Recognition of a Protein Smg Homolog by a Minibinder

The target was the Protein Smg homolog from Betaproteobacteria, with the sequence: MFEVLVYMFENYFESDIHPDHETLSKELFAAGFDQEDINGAFDWYSALESMSEESDAQLGTAGIRIYSEAETKRLSADSLSFMMFLEQAKVLTPAQRELVIDRAMALSQPEVGLEETRWIVLMALWNQDKANDYLFVEDAMFNDNRPTLH

The starting design was a 91-residue minibinder: SRKKFETIEEKFEDLERITEKIRELIRDGRFKNLRLFFLYVLQYISDDIISEILDFYQELEKSDLSLREKAEKLLEKFIEVKRRDIERKSQ

Predicted starting complex, target first:
Amino acid sequence: MFEVLVYMFENYFESDIHPDHETLSKELFAAGFDQEDINGAFDWYSALESMSEESDAQLGTAGIRIYSEAETKRLSADSLSFMMFLEQAKVLTPAQRELVIDRAMALSQPEVGLEETRWIVLMALWNQDKANDYLFVEDAMFNDNRPTLH
Amino acid sequence: SRKKFETIEEKFEDLERITEKIRELIRDGRFKNLRLFFLYVLQYISDDIISEILDFYQELEKSDLSLREKAEKLLEKFIEVKRRDIERKSQ
Repeated sequence: MFEVLVYMFENYFESDIHPDHETLSKELFAAGFDQEDINGAFDWYSALESMSEESDAQLGTAGIRIYSEAETKRLSADSLSFMMFLEQAKVLTPAQRELVIDRAMALSQPEVGLEETRWIVLMALWNQDKANDYLFVEDAMFNDNRPTLH
Repeated sequence: SRKKFETIEEKFEDLERITEKIRELIRDGRFKNLRLFFLYVLQYISDDIISEILDFYQELEKSDLSLREKAEKLLEKFIEVKRRDIERKSQ
């Protein structure tokens, strides 16, 4: 699943290329990804977009974030340190930290390392910045109201 | 994906290719703010040297320069940091 997310970002999103769902699915399959991983990546990005549109207000700003046992089992020490570093440096807000944690926990893999965490931070903030633009409401990639494609 | 076993010449060629890609993204307005640009270039910087570019980024954010000027200066810093890192790790 994670490899599909990176491929989608590098080959489409960073250049503002947004093919329709069917075209993107075919190109990802032709690139060698299996359909389960492709579908998981679509769901992951769809959820990211929905959460990014939802939050403008600063969620809680309590001091040091305390991680659950589930989070510390899934997120490597290097991943947690990286997020703390970025937050202390004012690169991440507390709300953005929670978004990154949520999206990291939504990966299909048992452990989330530093590489994945650095990518998720970039993807989350890239998507959030797009949602804050003048233009939003694009239904091609994450619109669940397209029953003919199911 | 990046090559796992590269010569020093291949590493510098990859740096030039990446730099040209980034210049195109800057020209096309793909980075909406300097923070996104900083996070983008971090993908190419190892953890042991992140602090070096972070300090420069933070000073740039405070400056009166335009977003384009800031991105170009941060790109120059990225190239400097990356070249030094390639040379150091090739010894």

All structures and binding outcomes here were predicted from computer models, and none was measured.

The binder laid its second helix along a largely nonpolar surface formed by target Val91, Trp119, Val121, Leu122, Leu125 and Trp126, while its third helix covered target Phe85 and Ala89. At one edge, binder Lys21, Arg30 and Tyr40 made polar contacts with the target stretch from Phe13 to Asp16. At another, the binder's backbone and Asp47 engaged target Arg118.

1. R35K changed a second-helix arginine that hydrogen-bonded to the backbone of target Val91 and lay against target Val91 and Leu125. The mutation was predicted to enhance affinity. Lysine kept both interactions with Val91, but the binder shifted, and the Leu125 contact was lost, as was that between binder Phe38 and target Val91. These contacts did not explain the gain. The mutant became the working design.

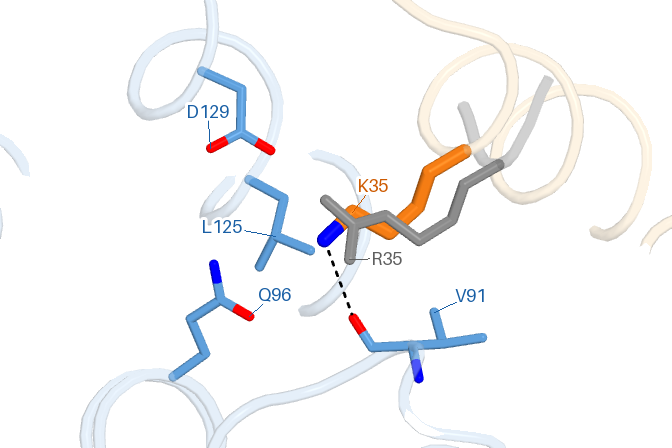
R35K beside target Val91, Gln96, Leu125 and Asp129, with the old side chain gray, the new one orange and target residues blue. The close-ups each come from a single predicted structure, whose polar contacts are dashed; the text goes by what most predictions agree on, which may be fewer bonds.

2. Q43L replaced a second-helix glutamine that rested on target Arg118, Trp119 and Leu122 and hydrogen-bonded to the Arg118 backbone. So edited, the binder was expected to bind more strongly. Leucine gave up the hydrogen bond but kept the same neighbors, whose largely nonpolar surfaces probably suited a branched hydrocarbon better than an amide. The mutation was carried forward.

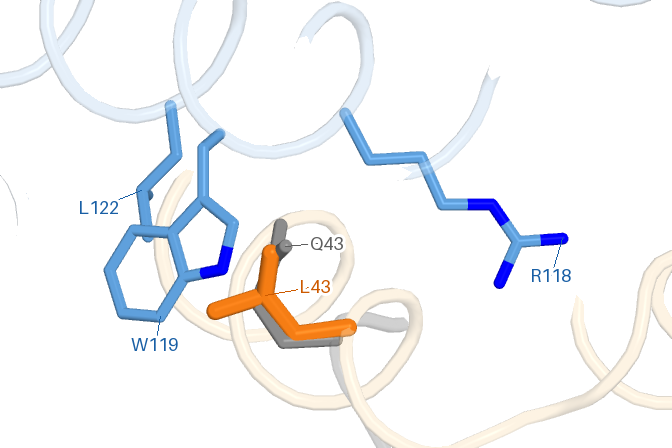
Q43L with target Arg118, Trp119 and Leu122.

3. I45V shortened a residue in the loop after the second helix, whose backbone hydrogen-bonded to target Arg118. Taken on its own, it appeared binding-neutral in the model. Valine made the same bond, and a main-chain contact plausibly cared little about the missing methyl group. The working design kept Ile45.

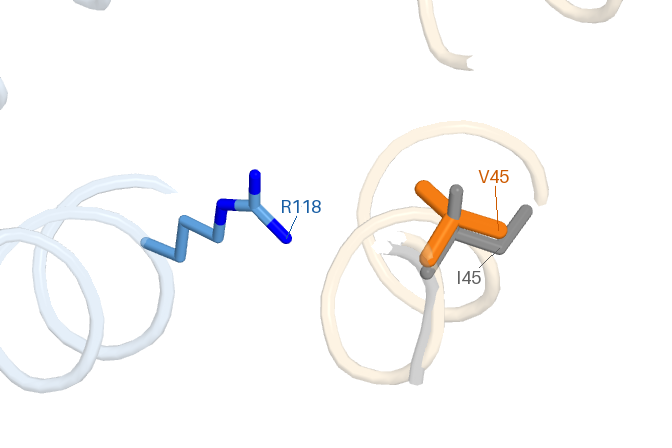
I45V with target Arg118.

4. K32R altered the loop before the second helix, where Lys32 now leaned on target Asp129. The change was computed to be affinity-neutral. Arginine added salt bridges to target Asp129 and Asp133, but the cost of stripping water from the charges may have offset their attraction. It was not adopted.

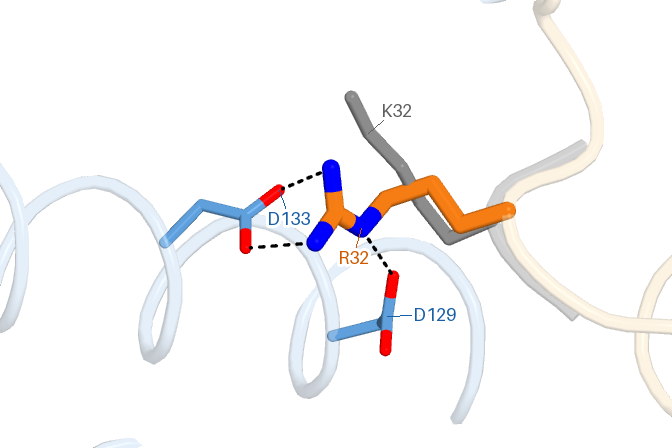
K32R with target Asp129 and Asp133.

5. L42F and Q58S came together. Leu42, in the second helix, touched target Phe82 and bonded through its backbone to target Arg118; Gln58, in the third, only grazed target Ala89. The mutant was predicted to bind far less strongly. Phe42 met both Phe82 and Arg118 but lost the backbone bond, and Ser58 made no lasting contact. The binder shifted, gaining hydrogen bonds elsewhere while its Arg30 lost contacts with target Phe13 and Asp16. The bulky ring may have forced the move, though neither mutation was isolated. Both were discarded.

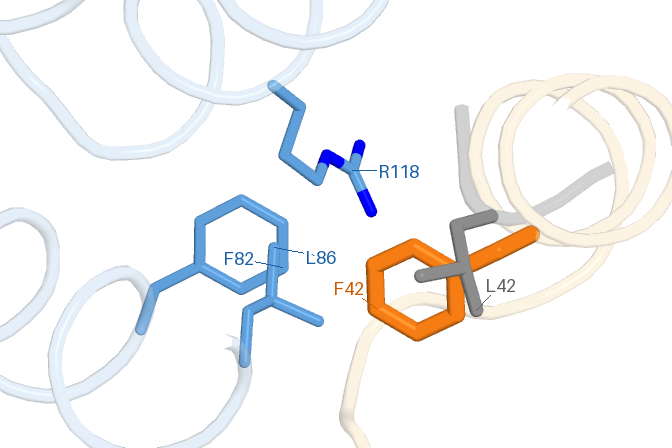
L42F with target Phe82, Leu86 and Arg118.

6. L39N put an amide in the second helix where leucine had nestled among target Val91, Val121 and Leu125. By itself, it appeared to disfavor modeled binding. The binder moved, and Asn39 reached only Leu125. A shorter, polar side chain was probably a poor cover for this hydrophobic patch, and Leu39 stayed.

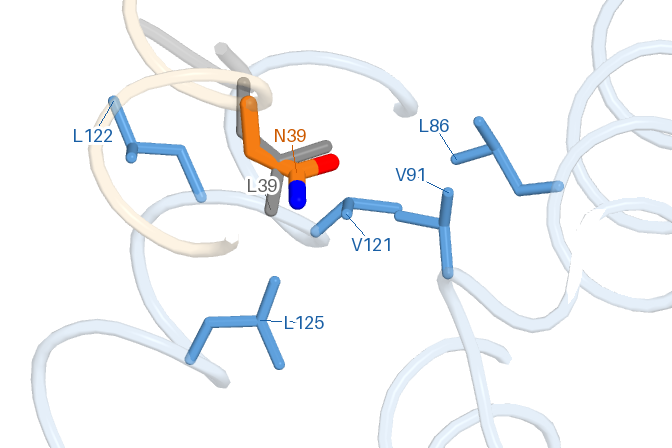
L39N with target Leu86, Val91, Val121, Leu122 and Leu125.

7. L36Q replaced a second-helix leucine that lay against target Leu125. It was predicted to reduce affinity. Glutamine touched target Trp126 instead, nearby salt bridges rearranged, and binder Arg30 lost its hydrogen bonds to the backbone of target Phe13 and Glu14. Both poorer nonpolar packing and the disturbed polar edge may have contributed. Leu36 was retained.

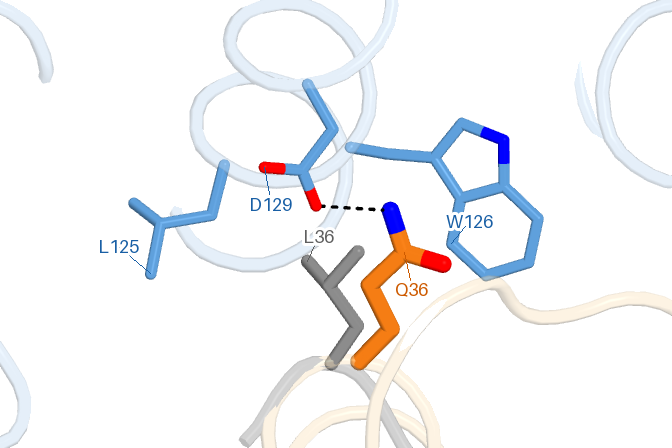
L36Q with target Leu125, Trp126 and Asp129.

8. L43M was paired with I50H. Leu43 had contacted target Arg118, Trp119 and Leu122, and third-helix Ile50 had contacted target Phe82 and Arg118. With both mutations, the binder was expected to bind much less strongly. Met43 lost Leu122, His50 found no stable partner, and the binder shifted, making new contacts nearby but loosening the hold of its Arg30. Lost hydrophobic packing at either site could have been responsible. The pair was rejected.

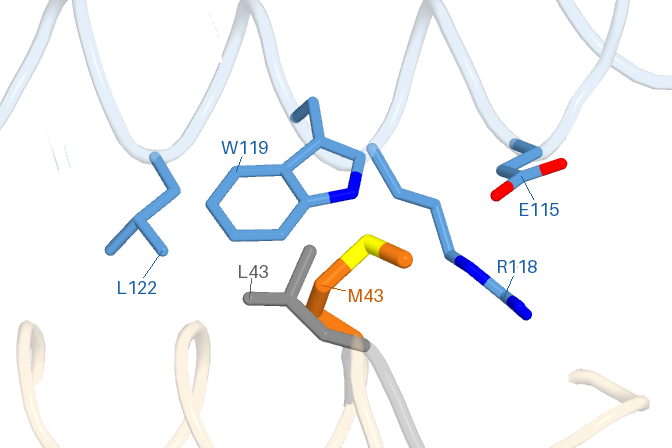
L43M with target Glu115, Arg118, Trp119 and Leu122.

9. K32H and D47A changed the loops flanking the second helix. Lys32 had touched target Asp129, while Asp47 had touched target Leu114 and formed a salt bridge with target Arg118. Together they appeared to favor binding in the model. His32 hydrogen-bonded to Asp129, Ala47 scarcely reached the old partners, and binder Gln58 regained a hydrogen bond to the backbone of target Ala89. The new bonds may have outweighed a dispensable salt bridge, but neither mutation could be credited alone. Both entered the working design.

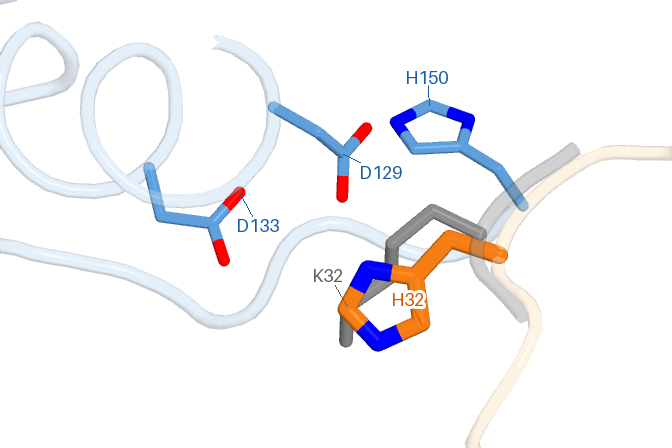
K32H with target Asp129, Asp133 and His150.

10. F31L and S46N fell in the same loops, where Phe31 rested on target Trp126 and Ser46 brushed target Arg118. The pair was computed to reduce affinity greatly. Leu31 still met Trp126, Asn46 had no persistent contact, and binder Arg30 lost its contact with Trp126 and its bond to the backbone of target Phe13. The aromatic ring may have helped organize its loop, although Asn46 could also have been at fault. Neither was kept.

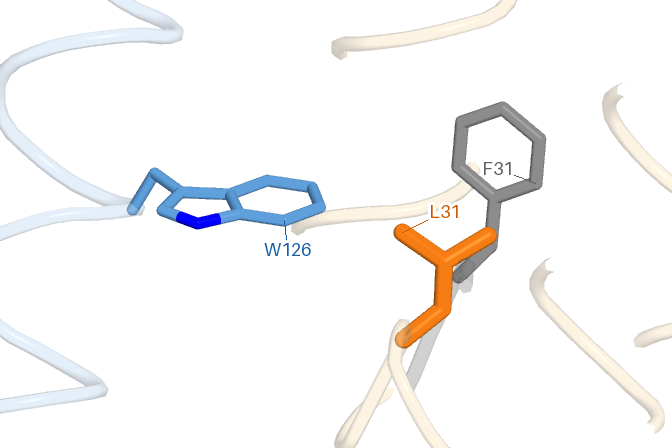
F31L with target Trp126.

11. L43M was next made alone, at the leucine lying against target Arg118, Trp119 and Leu122. This mutant was predicted to bind far less strongly. Methionine kept those neighbors; binder Leu42 lost target Phe82, and binder Tyr40 gained target Leu122. Such modest changes hardly explained so large a loss, but leucine's advantage over both glutamine and methionine suggested that shape mattered as well as hydrophobicity. Leu43 remained.

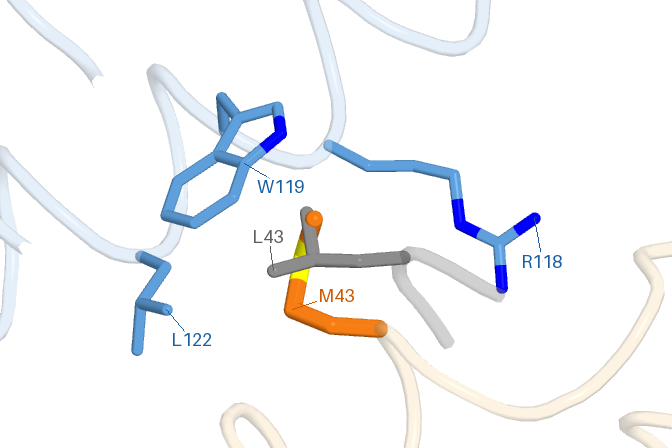
L43M with target Arg118, Trp119 and Leu122.

12. R30G and H32R shared a loop. Arg30 had bonded to the backbone of target Phe13 and Glu14, formed a salt bridge with target Asp16, and touched target Ser15 and Trp126; His32 had hydrogen-bonded to target Asp129. Jointly, the mutations appeared to disfavor predicted binding. Gly30 kept only a glancing contact with Trp126, while Arg32 exchanged the hydrogen bond for a salt bridge to target Asp133. Loss of the Arg30 network was a likely cause, though it was not tested separately. The working design was unchanged.

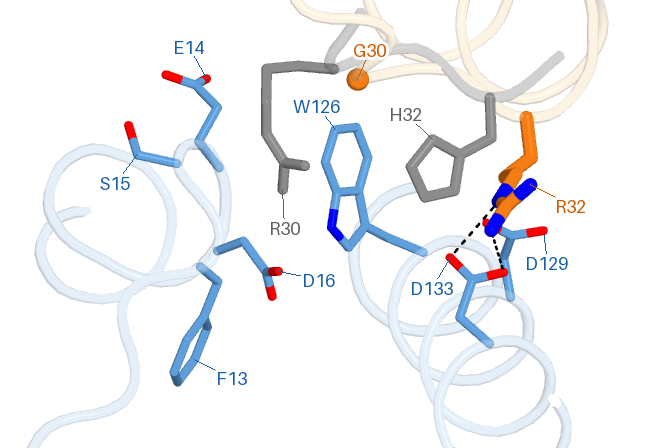
R30G and H32R with target Phe13, Glu14, Ser15, Asp16, Trp126, Asp129 and Asp133.

13. L25M changed a first-helix leucine that lay against target Glu14. In the modeled complex it reduced affinity. Methionine preserved that contact, but binder Arg30 lost its backbone bonds to target Phe13 and Glu14 and its packing against target Asp16. Leu25 may therefore have helped position Arg30, and it was retained.

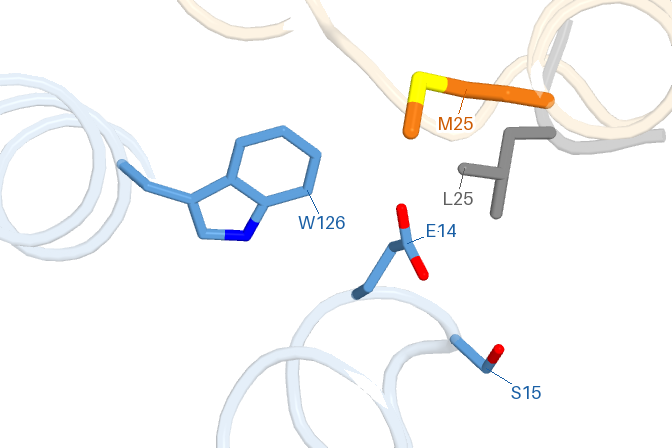
L25M with target Glu14, Ser15 and Trp126.

14. H32R was combined with V41T. His32 had hydrogen-bonded to target Asp129, whereas second-helix Val41 had no regular contact with the target. The mutant was expected to bind about as strongly as the working design. Arg32 formed a salt bridge with target Asp133, perhaps replacing one polar contact with a comparable one, and Thr41 stayed out of the interface. This pointed further toward R30G as the cause of the loss in mutant 12. Neither mutation was adopted.

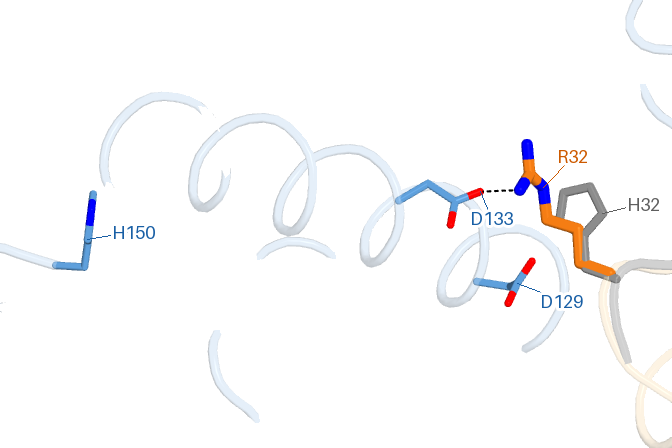
H32R with target Asp129, Asp133 and His150.

15. L42V trimmed the second-helix leucine that touched target Phe82 and bonded through its backbone to target Arg118. On its own, it appeared neutral for computed binding. Valine preserved both interactions and also leaned on Arg118, although binder Ile50 lost target Phe85. The site seemed to tolerate a smaller aliphatic group, but the working design kept Leu42.

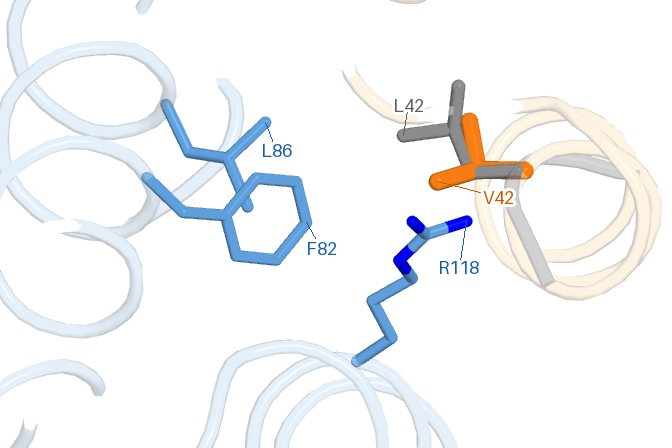
L42V with target Phe82, Leu86 and Arg118.

16. Y44F removed the hydroxyl from a second-helix tyrosine that only skimmed target Glu10. It was predicted to be affinity-neutral. Phe44 made no sustained contact, while binder Tyr40 picked up target Leu122. The hydroxyl had probably contributed little, and the mutation was not carried forward.

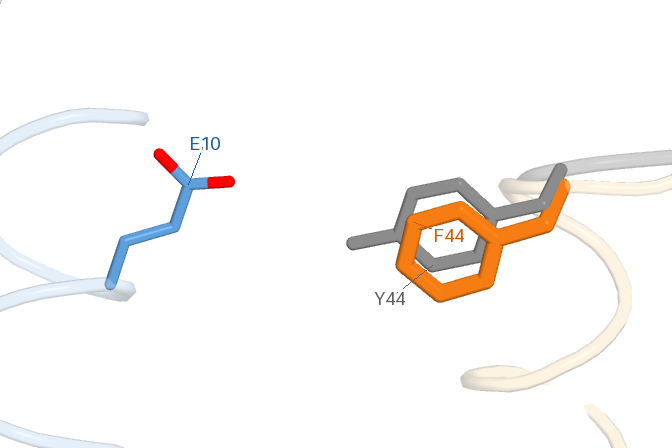
Y44F with target Glu10.

The best design overall was mutant 9, which carried K32H, R35K, Q43L and D47A. Its interface was modeled with confidence, and it was predicted to bind far better than the starting design. Its sequence was: SRKKFETIEEKFEDLERITEKIRELIRDGRFHNLKLFFLYVLLYISADIISEILDFYQELEKSDLSLREKAEKLLEKFIEVKRRDIERKSQ

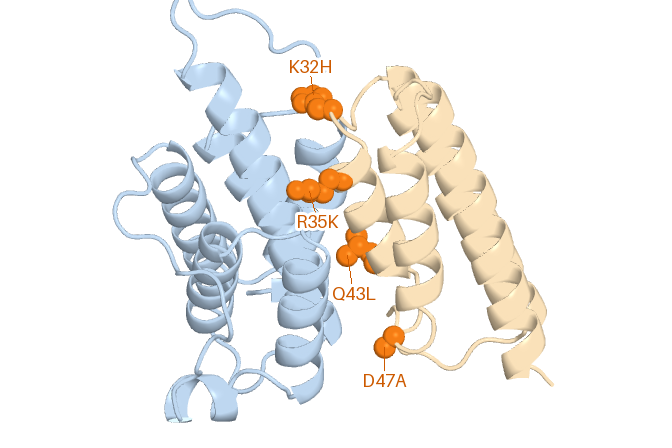
The final complex, with the target pale blue, the binder pale orange and the side chains that differ from the start as orange spheres.

Against this target, the predictions favored a closely fitted aliphatic core on the binder's second helix: Leu36 against target Leu125 and Trp126, Leu39 among target Val91, Val121 and Leu125, and Leu43 against target Arg118, Trp119 and Leu122. Leucine or valine served at binder position 42, with the backbone there and at 45 bonded to target Arg118. Binder Ile50 and Leu54 extended the nonpolar cover over target Phe82, Phe85 and Ala89.

At the rim, the models favored binder Arg30 bonded to the backbone of target Phe13 and Glu14, with binder Leu25 and Phe31 preserved beside it. They preferred lysine to arginine at binder position 35, accepted histidine or arginine at 32, and required no acid at 47. They argued against polar amides in the core and methionine at 25 or 43. Less certainly, because the evidence came from paired mutations, they also discouraged Gly30, Leu31, Phe42, Asn46, His50 and Ser58 in the binder.